# Mutating a minibinder against an endoglucanase

The target is the S-layer associated multidomain endoglucanase of *Caldanaerobius polysaccharolyticus*.

Target sequence: GSHMVNMVSNPGFEDGLDSWQDWQQDMSAVPEAAHNGALGLKIGGGKAAGGGQDIPLKPNTTYILGAWAKFDSKPAGTFDVVVQYHLKDANNTYVQHILNFNETDWTYKQLLFTTPDVFGSTPQLALWKGDTSKANLYVDDVYLVEV

Starting binder sequence: MRDVLDALAADGYESILPLPDGTVLFVAPADDPAAARRVASFEDEGVEVEVEEFENPAGDRFRLYRMRRRR

Here is the predicted structure of the unmutated complex.
């Protein structure tokens, strides 16, 4: 239907950083990072940093992962929106579904993926700014929906 | 269905997923007439197409095309 349920908690950061881990203490919910609504997420420039949340996904299910993002100045590297997990296999294979951003204008990206029969770990949605330049990263309207 | 996937990729689309049962999923903006024309060309060649419209959290409108050939 036209009203898919978003698996991401606090996807537009309107509740601050509620539900989001902040791994390098560089995340803040601020108005200048808003694409829609009042707030969006800023990940500060100067070092690699990010955060995420654990999202139990259904096995054998297709999802759309999407987000709006931009840097406030030209970066040297990327910002990644990732769903990642281990498979339940002999080698604990690590799977990542990655959206890469390096744009300085608000840009929307999305991808489709299908989950395995059995997860080896709880899936994680990560917002990872690997770029180390002075550019600040803004991200908003993160979604992960079952199709 | 590889021809459908290859044609969409050649047009520059990235939101394309082949499923194990041979279905190809394709997501495009709801107001993308080039995507609609391409999908219509597949339909003219006998591809069955189901279309579902949806919105992301930002309110952007999209179409999900589910495409398959009969057995």
């Amino acid at each position: 239907g036209s009203h898919m349920v978003n698996m991401v908690s606090n996807p537009g950061f309107e509740d601050g950083l509620d539900s989001w881990q902040d791994w390098q203490q560089d995340m803040s919910a601020v108005p200048e990072a808003a694409h829609n609504g009042a707030l969006g997420l800023k990940i500060g420039g100067g070092k690699a940093a990010g955060g995420g949340q654990d999202i139990p996904l259904k096995p054998n299910t297709t999802y759309i992962l999407g987000a709006w993002a931009k840097f406030d100045s030209k970066p040297a590297g990327t910002f990644d929106v990732v769903v990642q997990y281990h498979l339940k296999d002999a080698n604990n294979t690590y799977v990542q579904h990655i959206l890469n951003f390096n744009e300085t204008d608000w840009t929307y990206k999305q991808l489709l993926f299908t989950t395995p029969d059995v997860f080896g770990s709880t899936p994680q949605l990560a917002l990872w700014k690997g770029d180390t330049s002075k550019a600040n990263l803004y991200v908003d309207d993160v979604y992960l929906v079952e199709v | 269905m590889r021809d459908v996937l290859d044609a969409l990729a050649a047009d520059g689309y990235e939101s394309i997923l082949p499923l194990p049962d041979g279905t190809v999923l394709f997501v495009a903006p709801a107001d993308d007439p080039a995507a609609a024309r391409r999908v219509a060309s597949f339909e003219d060649e006998g591809v069955e197409v189901e279309v579902e419209e949806f919105e992301n959290p930002a309110g952007d409108r999209f179409r999900l095309y589910r495409m398959r050939r009969r057995r």

All structures here are predicted, and every binding outcome is computed from them rather than measured.

Mutant 1. I'd call the binder mutations L25→Y, V27→W and R66→M a predicted loss for binding. In the parent, the starting design, strand 2 residue V27 rests against target L112, while L25 and R66 only graze the target. The mutant cannot be placed reliably. Two large aromatics may crowd the interface, but that is an inference.

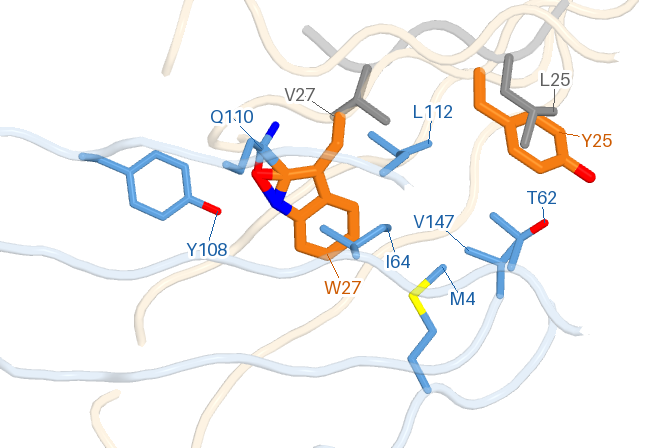
V27→W and L25→Y near target I64, Q110 and L112, with old side chains gray, new ones orange and target residues blue. The close-ups each come from a single predicted structure, whose polar contacts are dashed; the discussion ignores those that don't recur across predictions.

Mutant 2. According to the structural model, R37→E with D60→E decreases binding. R37, in helix 2, has no consistent target contact, whereas loop residue D60 lies against target W68 and hydrogen-bonds to it. No dependable complex emerges to show which mutation is responsible, and the parent stays.

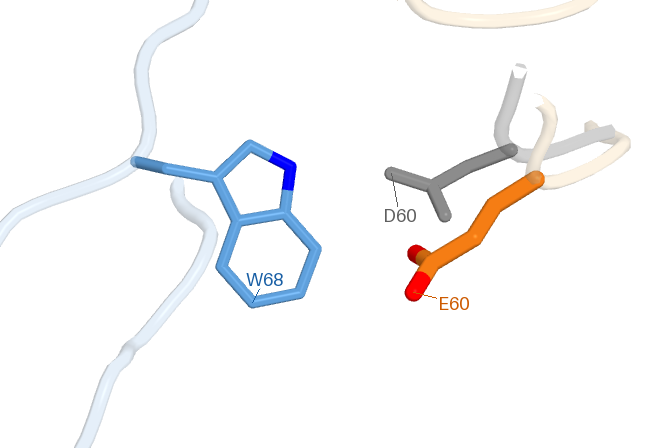
D60→E beside target W68.

Mutant 3. Here N56→P, P57→S and D60→E, all in one loop, raise predicted binding. P56 keeps the contact with target Y143 and adds a backbone hydrogen bond to target N6, while position 57 moves from target Y143 to D141. E60 retains the bond to target W68 and also bonds to H35 and N36. On strand 2, V27 gains a backbone bond to target Q110, and L25 settles against target L112. Shifting the rigid proline may seat the whole binder better. This mutant becomes the parent.

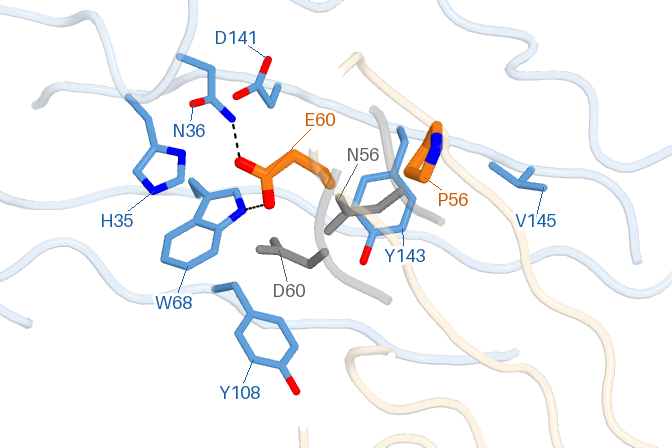
D60→E and N56→P with target H35, N36, W68 and Y143.

Mutant 4. All told, the S57→T, E60→D mutant is predicted to bind more strongly. Threonine, with its extra methyl group, touches target P11 as well as D141. The shorter aspartate gives up the hydrogen bond to target H35 but keeps those to N36 and W68, still near the like charge of target D141. Added packing may explain the gain, though the two mutations are not separated. Both are carried forward.

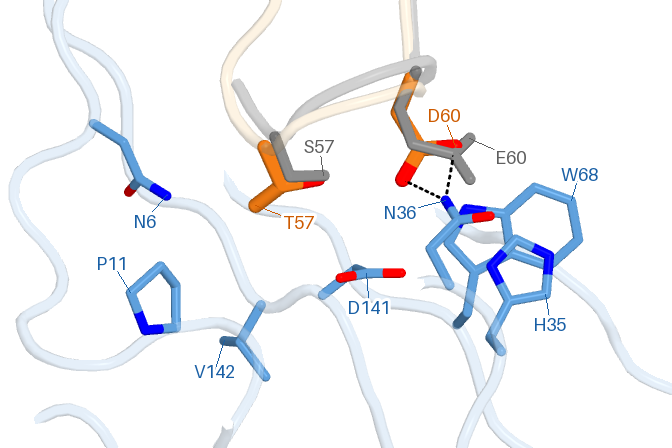
E60→D and S57→T with target P11, N36, W68 and D141.

Mutant 5. I'd call E14→G, T57→S and D60→E a heavy loss for predicted binding. Loop position 14 makes no lasting contact either way. Serine gains a hydrogen bond to target D141 but leaves P11, and binder F62 loses target Q110. E60 regains target H35 yet now presses against D141. Lost packing and two touching acids plausibly outweigh the extra bonds.

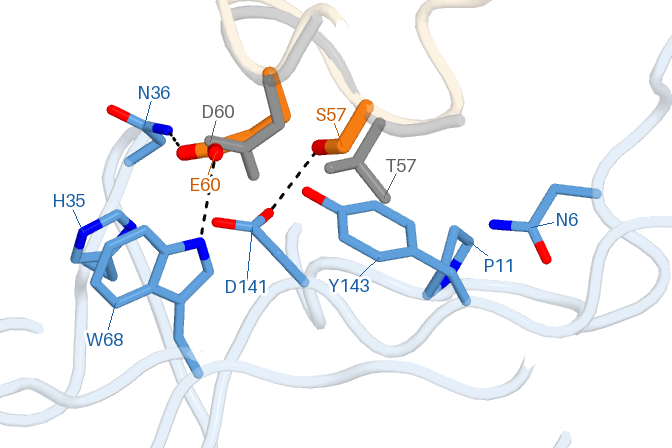
D60→E and T57→S with target P11, H35, W68 and D141.

Mutant 6. According to the structural model, R2→L, L17→F and D60→E sharply decrease binding. Position 2, in helix 1, stays off the interface. On strand 1, L17 lies against target L112 and F113, whereas phenylalanine meets target Q110, L111 and L112. Binder L25 and V27 both lose target L112, suggesting that the ring displaces its neighbours. E60 again touches target D141.

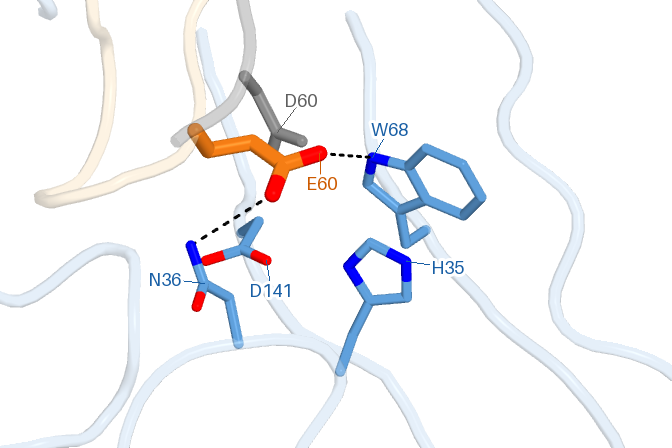
D60→E with target H35, N36, W68 and D141.

Mutant 7. Here E14→G, E52→D and T57→S greatly lower predicted binding. Shortening E52, on strand 3, removes only glancing contacts with target S2 and M4. As in mutant 5, serine gives up target P11 and binder F62 loses target Q110. This time D60 is intact, so those losses do not require glutamate at 60.

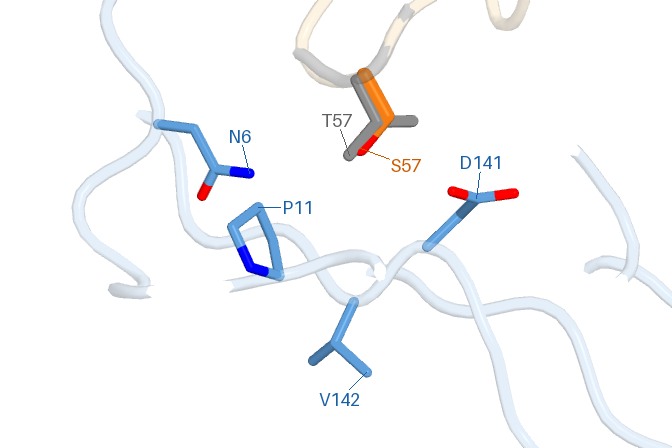
T57→S with target N6, P11, D141 and V142.

Mutant 8. All told, the L17→F, D60→E mutant is expected to bind far more weakly. It alters both the leucine against target L112 and F113 and the aspartate bonded to target N36 and W68. No reliable structure results, but the drop seen in mutant 6 evidently does not need R2→L.

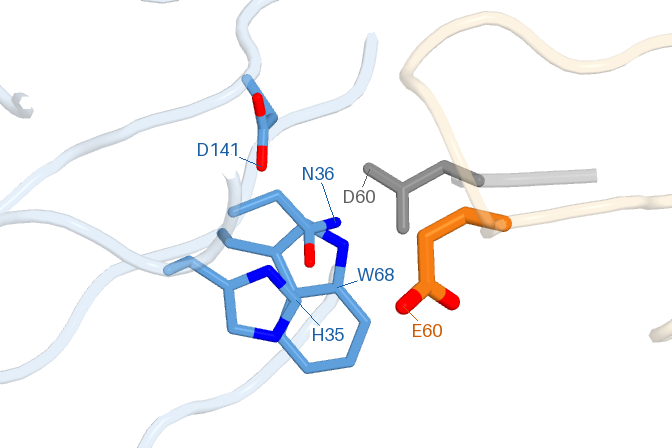
D60→E among target H35, N36, W68 and D141.

Mutant 9. I'd call F54→N, T57→A and D60→N a major predicted setback. F54, on strand 3, covers target M4, I64 and V145, a hydrophobic patch that a small polar amide should suit poorly. The other mutations trim the side chain touching target P11 and neutralize the one bonded to target N36 and W68. With the mutant's placement uncertain, any of them could contribute.

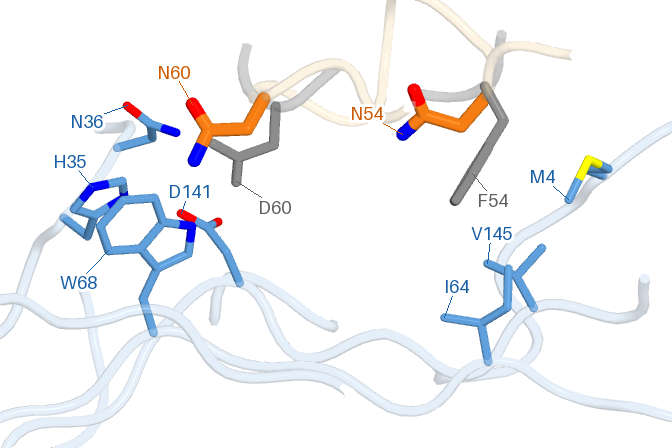
F54→N and D60→N overlaid on the parent's pose, near target M4, I64, W68 and V145.

Mutant 10. According to the structural model, E14→G, P29→I and E52→D increase binding. On strand 2, P29 touches only target Y108, while isoleucine spans both W68 and Y108. G14 and D52 offer little or no contact, so broader hydrophobic packing is the likeliest cause. Their presence here also casts suspicion on T57→S in mutant 7, although I29 could be masking their cost. All three mutations enter the parent.

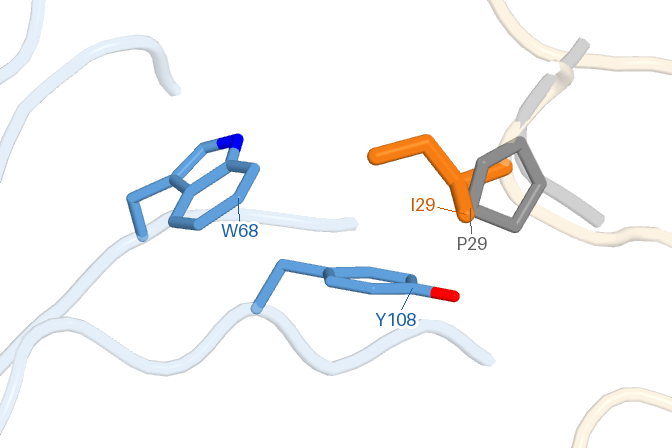
P29→I beside target W68 and Y108.

Mutant 11. Here I29→E, T57→P and L64→F steeply lower computed binding. Glutamate puts a charge where isoleucine meets target W68 and Y108, and proline constrains the loop at target P11 and D141. Phenylalanine enlarges the strand 4 side chain fitted against target M4 and V147. Each is a plausible liability, but there is no trustworthy complex to distinguish them.

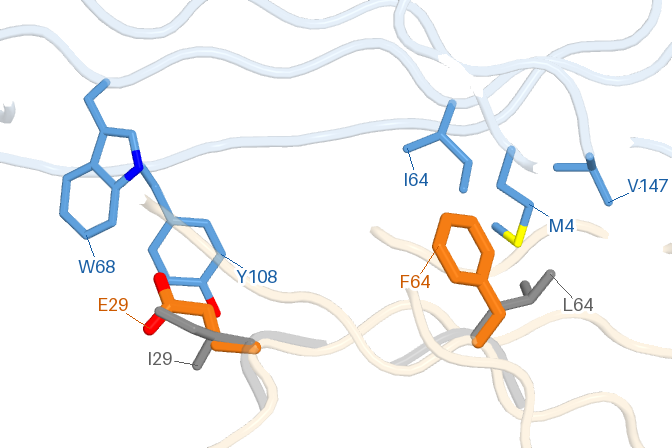
L64→F and I29→E overlaid on the parent's pose, near target M4, W68, Y108 and V147.

Mutant 12. All told, the L25→I, V27→I mutant is predicted to bind much more weakly. Both parent residues contact target L112, and V27 also fits against target I64 and Q110, bonding to the latter through the backbone. The mutant finds no convincing position. That such conservative changes fare so poorly suggests that strand 2 needs a precise shape as well as hydrophobicity.

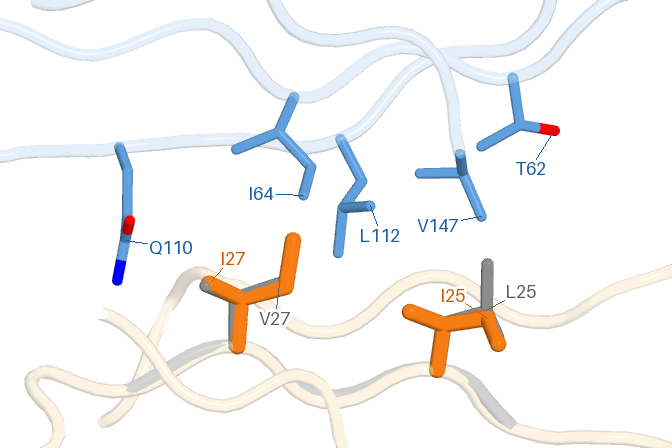
V27→I and L25→I overlaid on the parent's pose, near target I64, Q110 and L112.

Mutant 13. I'd call A28→L with P56→H a large loss in modelled binding. Position 28, on strand 2, only brushes target Q110 either way. Histidine touches target N6, Y143 and V145 but lacks proline's backbone bond to N6. Binder S15 and D60 gain hydrogen bonds, while L25, V27 and T57 each lose packing. Proline may hold the loop in a shape that supports those contacts.

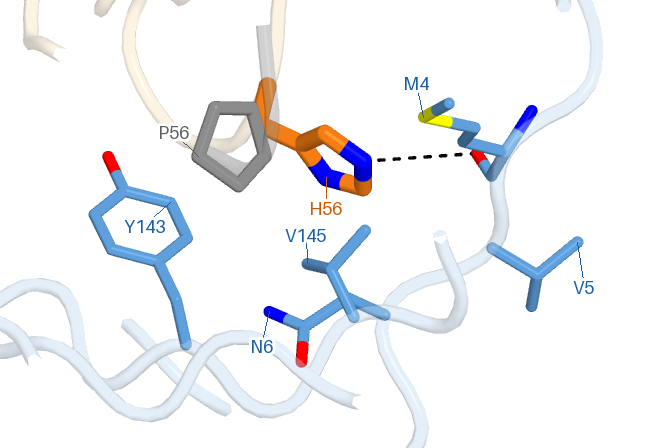
P56→H with target N6, Y143 and V145.

Mutant 14. According to the structural model, A28→H with F62→S greatly decreases binding. Position 28 again just skims target Q110. F62, on strand 4, nestles against target Y108, Q110 and Y143, whereas serine offers only a hydrogen bond to Q110. Binder T57 also loses target P11. The missing ring is the more probable cause.

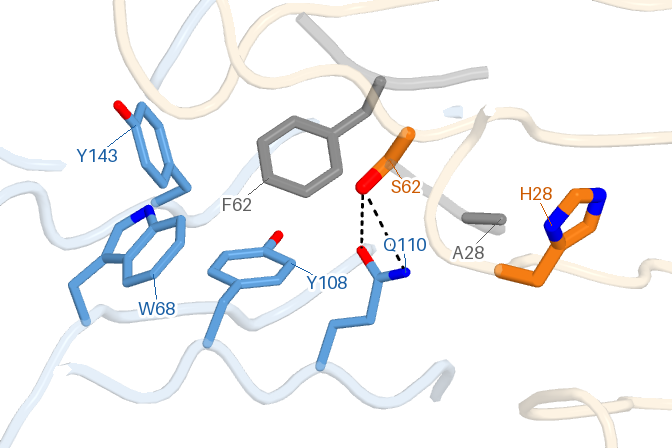
F62→S and A28→H with target Y108, Q110 and Y143.

Mutant 15. Here I29→P, P56→D and A58→D severely lower predicted binding. The first removes the isoleucine that reaches target W68. The others replace loop residues whose backbones bond to target N6 and N36, adding negative charge near target D141. Repulsion is a reasonable guess, but the bound arrangement is too uncertain to confirm it.

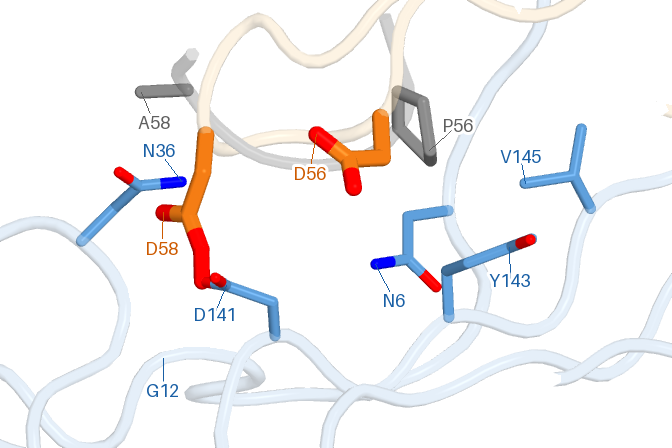
A58→D and P56→D with target N6, N36, D141 and Y143.

Mutant 16. All told, the I16→K, F54→H, G59→N mutant is expected to bind far less strongly. I16, on strand 1, and G59, in the loop, scarcely reach target L112 and N36, respectively. Suspicion therefore falls on the more polar ring facing target M4, I64 and V145, though losing glycine could also strain the loop. No reliable complex settles the matter.

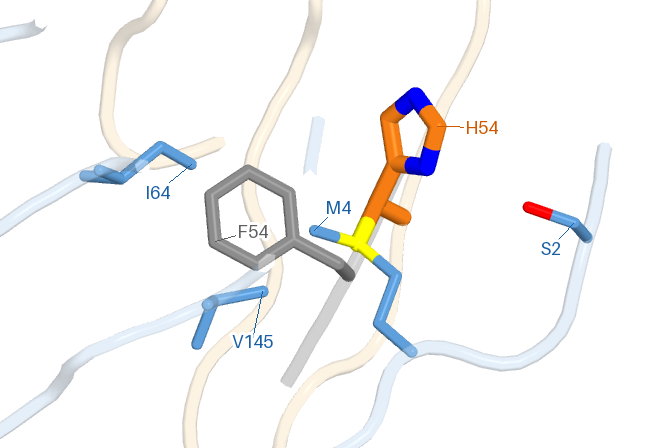
F54→H with target M4, I64 and V145.

The best design overall is mutant 10, with a confidently modelled interface and far better predicted binding than the start. It carries E14→G, P29→I, E52→D, N56→P and P57→T, with position 60 restored to aspartate.

Final binder sequence: MRDVLDALAADGYGSILPLPDGTVLFVAIADDPAAARRVASFEDEGVEVEVDEFEPTAGDRFRLYRMRRRR

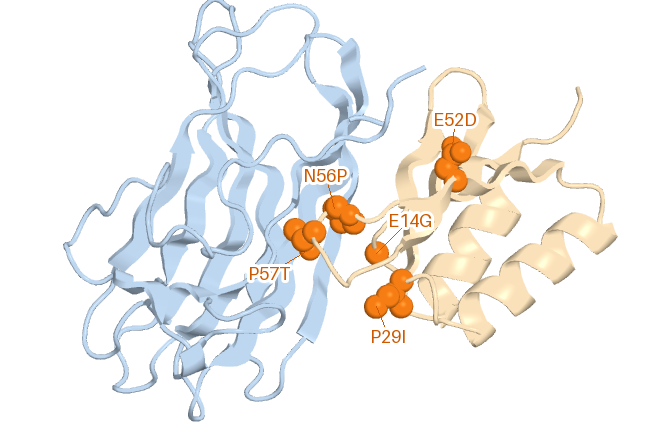
The final complex, with the target pale blue, the binder pale orange and side chains that differ from the start as orange spheres.

Against this target, the predictions favor closely fitted hydrophobic side chains on the binder's strands. Leucines at 17 and 25 and valine at 27 gather around target L112, isoleucine at 29 spans target W68 and Y108, and leucine at 64 meets target M4 and V147. Phenylalanine suits position 54, over target M4, I64 and V145, and position 62, against target Y108, Q110 and Y143.

In the binder's loop, they favor proline at 56 and alanine at 58, with backbone bonds to target N6 and N36, threonine at 57 against target P11, and a short aspartate at 60 bonded to target N36 and W68. They disfavor extra bulk or altered branching at 17, 25, 27 and 64, polar replacements at 29, 54 and 62, and further acids near target D141. Because the mutations come in groups, these preferences remain inferences, but trading packing for extra hydrogen bonds repeatedly accompanies weaker predicted binding.